Side-chain replacements in a minibinder against a Rap1a immunity protein domain

The surface covered by the binder was mostly helical, with leucine, methionine and aromatic side chains lying among charged residues of the helices and adjoining loops. It belonged to a Rap1a immunity protein domain-containing protein from Pseudomonadota, and the starting design was a 90-residue minibinder. All structures and binding outcomes were computed, not measured.

Target sequence: MKQVIGAATGLLISCSLVIAQEPPPHPILTKEQFLSYSAGAIVAGMYCEKLELNGDFFAGYEYGTGISPSLDPYFRSEMKRLEKEAKGDLKSYCSLARLMFYKANKPKPLVAPLLIDKP

Starting design: SKKDKILEELIKLIEEFFAEAEELQRALASGSESPEELQKRLKKVKKIFKKVIKKHKESKSPATFVLEAVEAYVEQLQAQVDAEVAAAAQ

Structure prediction before any mutation:
């Protein structure tokens, strides 16, 4: 309740700016899902050509939620599991990770925009 | 190659699954559809889910984390549809 005067009034354009970016419906990620998908995207960034992490998304998400994947034991175990999957069949792993996380997918990445093009 | 074609088909089925699942999620959120209509949508989502599982087995890919995501989404939608059916029966 610390917002100043201008924020509360219904000048629709300001409120619409926030709402106009509403994504298509998708499941709400639990903490465990976010940790697992973060591990999946990091592994893809490590092993898949032309993909790197969307650092802006991760920075914003960690700031907004307070969740820090690197400190979580579940995240570490998921890293190990998913790295093994990637090494087992890198082509299928990278294709599926791109499907889930590549920001420029049309109409959207299936889960979250965790990966972007590596120049 | 045969493997590349199977993977491409799997990706298309996963895209089809998410498209249909999101339509069901929109229908649930709107509150405008009957429990019978919601059950029909869920049945279609589950049919595509079964095709995804079968195609993934055909691909022999060790990558499973997408299947875990698809399965979790089906479980969520099943629970939401069941809740709507129960509420309508009251």
């Amino acid at each position: 309740m610390k917002q100043v005067i201008g924020a509360a009034t219904g000048l629709l354009i300001s409120c619409s700016l926030v709402i106009a970016q509403e994504p298509p419906p998708h499941p709400i990620l639990t903490k465990e899902q976010f940790l697992s998908y973060s591990a999946g995207a990091i592994v893809a960034g490590m092993y898949c050509e032309k993909l790197e992490l969307n650092g802006d998304f991760f920075a914003g998400y960690e700031y907004g939620t307070g969740i820090s994947p690197s400190l979580d034991p579940y995240f570490r175990s998921e890293m190990k599991r998913l790295e093994k999957e990637a090494k087992g069949d890198l082509k299928s792993y990278c294709s599926l990770a791109r499907l889930m996380f590549y920001k420029a997918n049309k109409p959207k990445p299936l889960v979250a925009p965790l990966l972007i093009d590596k120049p | 190659s045969k493997k590349d074609k199977i993977l491409e088909e799997l990706i298309k089925l996963i895209e089809e699954f998410f498209a249909e699942a999101e339509e069901l999620q929109r229908a649930l959120a709107s509150g405008s559809e009957s429990p019978e209509e919601l059950q029909k949508r869920l049945k279609k989502v589950k049919k595509i889910f079964k095709k995804v599982i079968k195609k993934h087995k055909e691909s022999k890919s060790p990558a499973t984390f997408v299947l875990e995501a698809v399965e979790a989404y089906v479980e969520q939608l099943q629970a939401q549809v069941d809740a709507e059916v129960a509420a309508a029966a009251q």

Round 1. Making Pro62Lys in the binder left predicted binding about where it was. This loop residue exchanged packing against target Asp89 for packing against Glu85, and binder Gln76 reached target Pro27. The replacement was not retained.

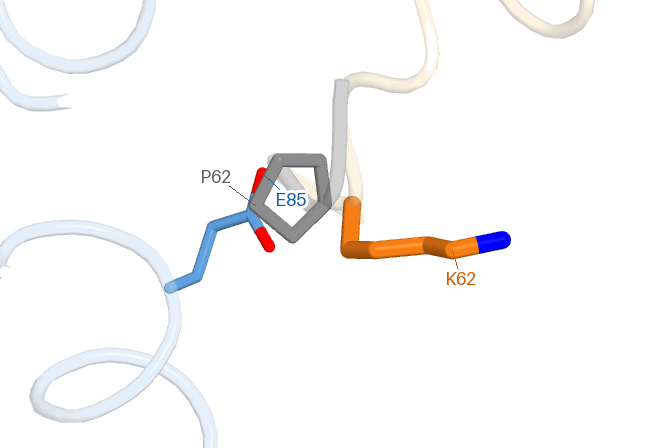
Pro62Lys near target Glu85, with the old binder overlaid on the new pose (old side chain gray, new orange, target residues blue). Only one of the repeated predictions is pictured each time, with dashes for its possible hydrogen bonds; only those that persist from model to model count as bonds in the text.

Round 2. With Phe65Arg in helix 3, the binder was predicted to fall far short of the working design. Phenylalanine had nestled among target Leu82, Tyr93, Leu96, Ala97, Met100 and Phe101. Arginine instead met target Ser36 and Tyr37 and paired with Glu78, close to the like charge of Arg81. These contacts probably could not repay the loss of hydrophobic packing, and Phe65 stayed.

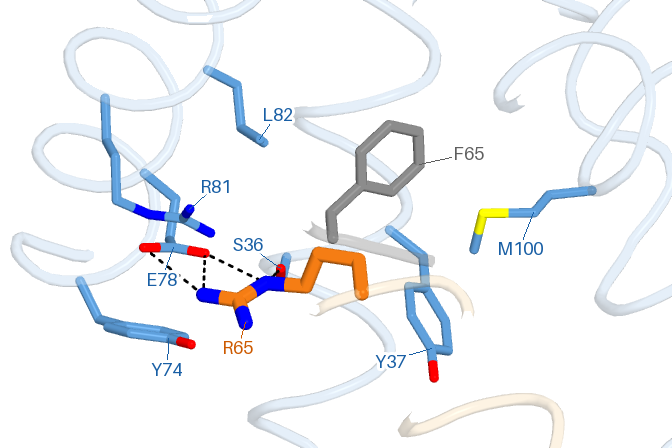
Phe65Arg with target Ser36, Tyr37, Glu78 and Arg81.

Round 3. Predicted binding after Glu22Asp, Arg26Trp and Pro62Lys improved, and all three entered the working design. In helix 1, Asp22 preserved the salt bridge to target Lys108, while Trp26 lay against target Pro24, where arginine had lacked a lasting partner. Lys62 touched target Gly88 and made a backbone hydrogen bond with Asp89. Its neutral result alone pointed toward the helix 1 pair, although the three may have acted together.

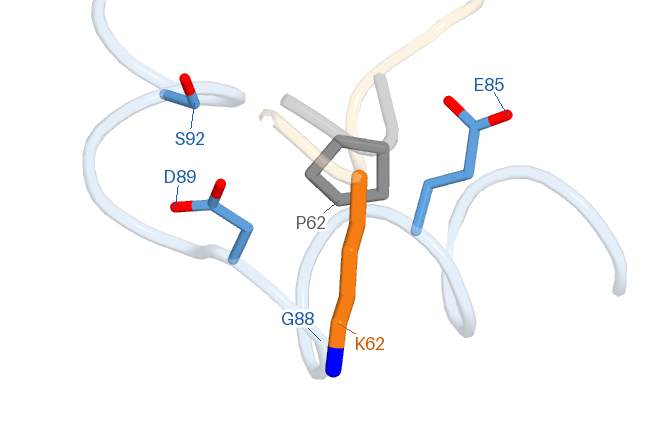
Pro62Lys with target Glu85, Gly88, Asp89 and Ser92.

Round 4. When Ile14Val and Val66Ala were made, modelled binding held roughly steady. Val14 in helix 1 still reached target Leu99, and Ala66 in helix 3 kept target Leu96 but lost Met100. Smaller nonpolar side chains seemed tolerable, but were not adopted.

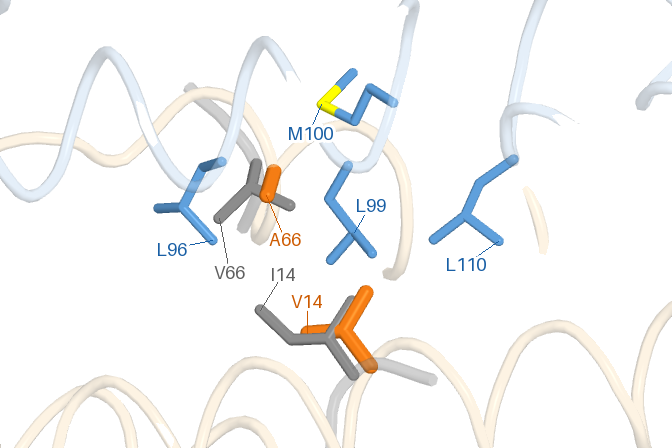
Ile14Val and Val66Ala with target Leu96, Leu99 and Met100.

Round 5. Carrying Ile14Leu, Asp22Asn and Trp26Tyr in helix 1, the binder was expected to underperform the working design. Leu14 maintained contact with target Leu99, but neutral Asn22 gave up the salt bridge to Lys108, and Tyr26 left Pro24 as the binder shifted. Either loss could have mattered, and the set was dropped.

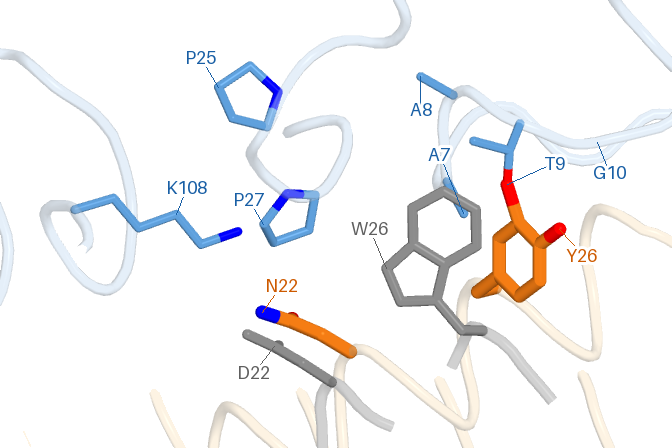
Trp26Tyr and Asp22Asn with target Gly10, Pro27 and Lys108.

Round 6. Computed binding after Phe18Leu, Glu68Met and Ala69Glu remained comparable. Leu18 in helix 1 kept target Leu110 but lost Val111. In helix 3, Met68 traded a salt bridge to target Arg81 for packing against Gln33, Ser36 and Tyr37, while Glu69 hydrogen-bonded to that tyrosine. The pose moved, and gains may have offset losses. The working design was unchanged.

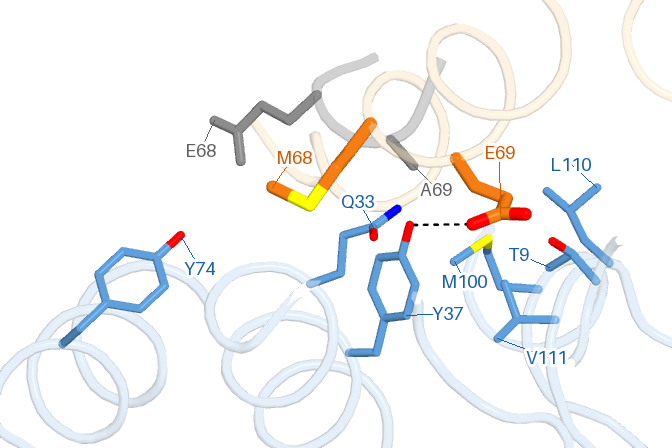
Ala69Glu and Glu68Met with target Gln33, Tyr37 and Met100.

Round 7. Introducing Ala29Leu made no appreciable difference to predicted binding. Neither side chain at this helix 1 position engaged the target consistently, so the added hydrophobic surface presumably went unused. Alanine was kept.

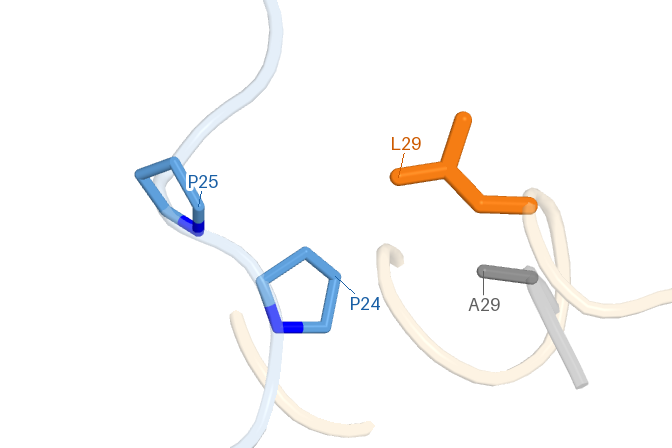
Ala29Leu with target Pro24 and Pro25.

Round 8. With Asp22Phe, Trp26Phe and Tyr73Asp in place, modelled binding lagged far behind the working design. The salt bridge to target Lys108, the packing against Pro24 and a glancing contact with Pro27 all disappeared. In the shifted pose none of the new residues found a stable partner, which probably explained the decline, and all were discarded.

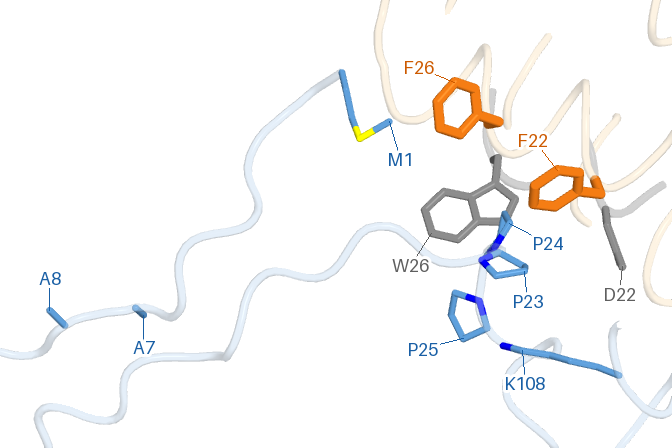
Asp22Phe and Trp26Phe with target Pro24 and Lys108.

Round 9. Predicted binding after Ile14Arg, Ala63Pro and Glu68Asp deteriorated sharply, and none was retained. Previously, Ile14 had touched target Leu99, loop residue Ala63 had met Ser92 and Tyr93, and Glu68 had paired with Arg81. The variant could not be placed reliably, leaving its contacts unknown. A charge beside leucine, a constrained loop and a shortened acid were all possible causes.

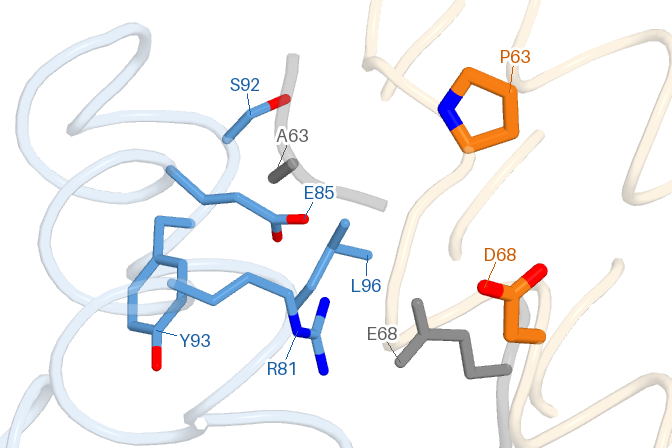
Ala63Pro and Glu68Asp, overlaid on the earlier pose, with target Arg81, Ser92 and Tyr93.

Round 10. Making Ile11Phe, Ala63Arg and Phe65Met lowered computed binding. Phe11 in helix 1 added target Ser95 to its Leu99 contact, Arg63 moved from target Ser92 and Tyr93 to Leu96, and Met65 kept part of the hydrophobic cluster. The binder shifted, separating its Asp4 from target Lys91 and its Ile14 from Leu99. No single replacement could be blamed, and all were set aside.

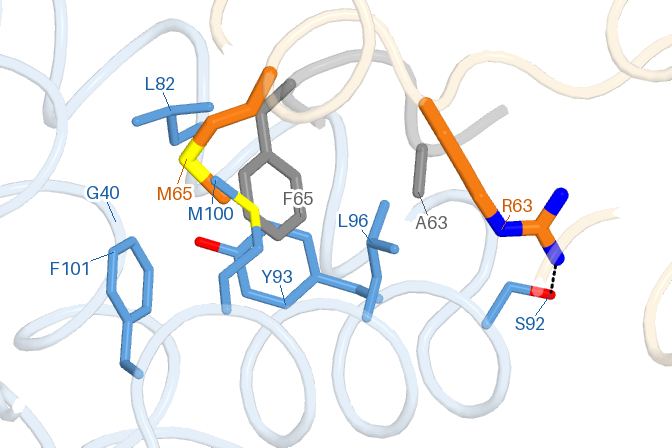
Phe65Met and Ala63Arg with target Leu82, Tyr93, Leu96 and Met100.

Round 11. With Glu15Tyr in helix 1, the binder was predicted to trail the working design by a wide margin. Tyrosine kept target Leu99 and added Leu110, but binder Phe18, Ser61 and Lys62 lost target Val111, Ser92 and Gly88, respectively. The bulky ring may have disturbed the wider fit, so glutamate remained.

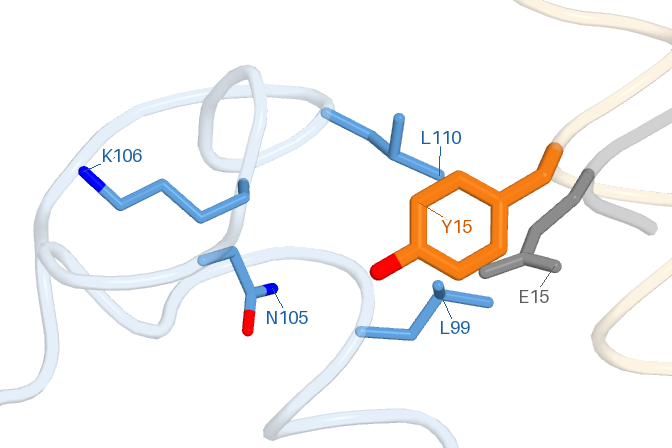
Glu15Tyr with target Leu99 and Leu110.

Round 12. Modelled binding after Asp22Tyr, Trp26Lys and Ala69Tyr weakened greatly. Whereas Ala69 had touched only target Tyr37, tyrosine also reached Pro27, Leu29, Met100, Leu110 and Val111. However, the pose changed, position 22 lost its salt bridge to target Lys108, and position 26 lost Pro24. The added packing apparently failed to compensate, and the set was rejected.

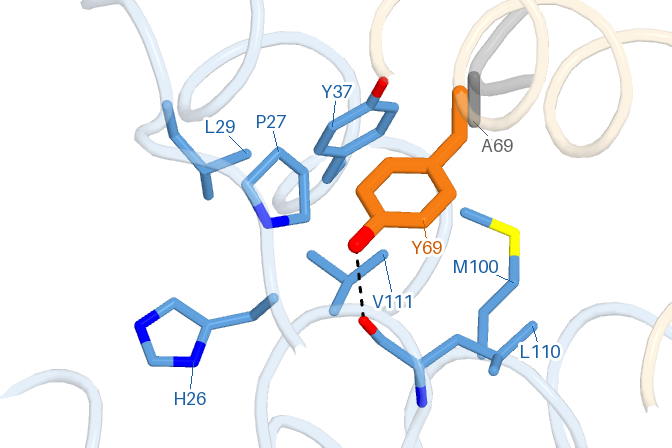
Ala69Tyr with target Pro27, Tyr37, Met100 and Leu110.

Round 13. When Lys62Gly was made, predicted binding rose, and the replacement joined the working design. Glycine relinquished target Gly88 and Asp89 and only grazed Glu85. The binder resettled, bringing its Leu7 and Leu10 against target Leu96 and its Phe18 against Met100, although contacts with target Ser92 and Leu82 were lost. A more flexible loop may have let helix 1 pack more closely.

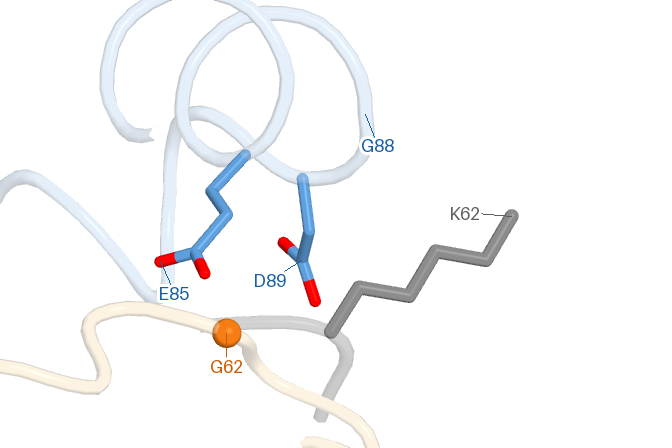
Lys62Gly with target Glu85, Gly88 and Asp89.

Round 14. With Ile14Lys and Gln25Val in helix 1, the binder was expected to bind far more weakly than the working design. No dependable pose emerged, and neither was kept. Ile14 had rested on target Leu99, whereas Gln25 had no persistent partner. As in round 9, a positive charge facing this nonpolar patch was a plausible cause, but was not tested alone.

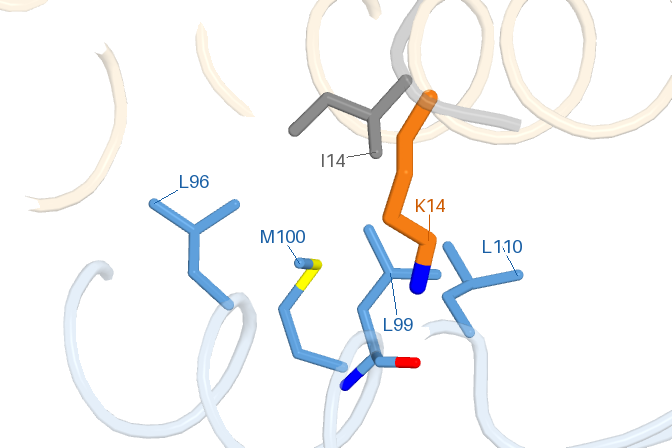
Ile14Lys, overlaid on the earlier pose, with target Leu96, Leu99 and Met100.

Round 15. Computed binding after Thr64Ser and Glu68Phe in helix 3 improved, and both were carried forward. Ser64 lost threonine's packing against target Glu85 but preserved the hydrogen bonds to Arg81 and Glu85. Glu68 had hydrogen-bonded to target Ser36 and paired with Arg81, but lay near the like charge of Glu78. Phenylalanine instead covered target Glu32, Gln33, Ser36 and Tyr37. Broader packing and less repulsion may have helped, though the replacements were not separated.

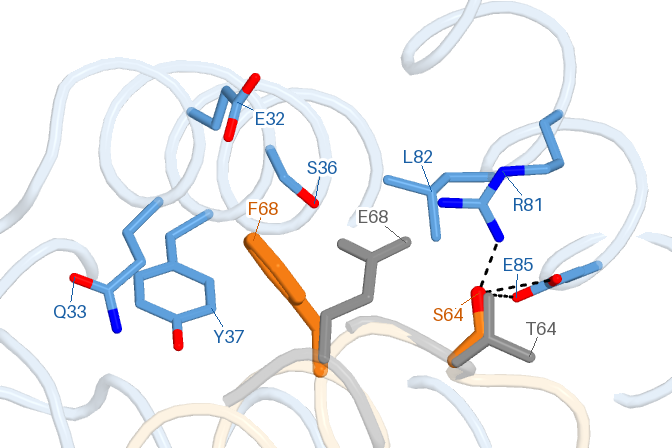
Glu68Phe and Thr64Ser with target Gln33, Tyr37, Arg81 and Glu85.

Round 16. Making Glu15Ala reduced predicted binding, and it was not adopted. Glutamate had leaned on target Leu99, whereas alanine merely brushed Leu110. Together with round 11, this suggested that the position needed reach without a ring's bulk.

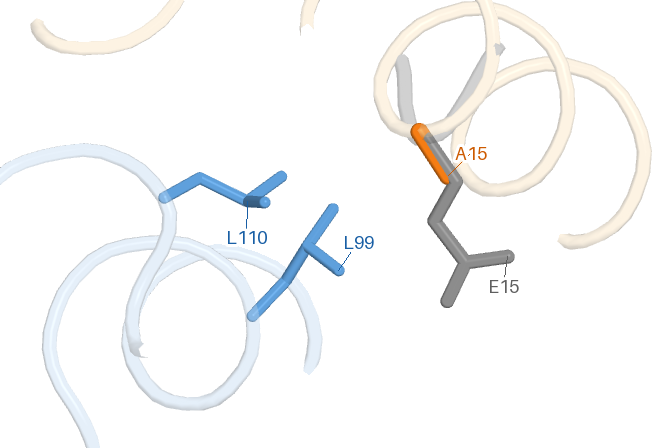
Glu15Ala with target Leu99 and Leu110.

The best design was that of round 15, predicted to bind far better than the start. It differed by Glu22Asp, Arg26Trp, Pro62Gly, Thr64Ser and Glu68Phe.

Final design: SKKDKILEELIKLIEEFFAEADELQWALASGSESPEELQKRLKKVKKIFKKVIKKHKESKSGASFVLFAVEAYVEQLQAQVDAEVAAAAQ

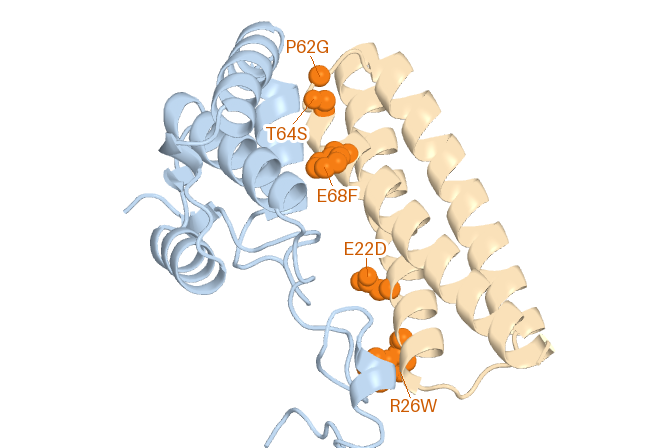
The final complex, with the target pale blue, the binder pale orange and the changed side chains as orange spheres.

Overall, the predictions favored a hydrophobic center, with binder Phe65 among target Tyr93, Leu96, Met100 and Phe101, and nonpolar binder residues 7, 10, 11, 14 and 18 along target Leu96, Leu99, Met100 and Leu110. Around it, binder Lys3, Asp4 and Asp22 complemented target Asp89, Lys91 and Lys108. The preferred binder also had glutamate at 15, glycine at 62, and a small hydroxyl at 64 combined with an aromatic ring at 68. The predictions disfavored arginine at 65 and tyrosine or alanine at 15. Less certainly, because other replacements accompanied them, they argued against a positive charge at 14 and removal of the acid at 22.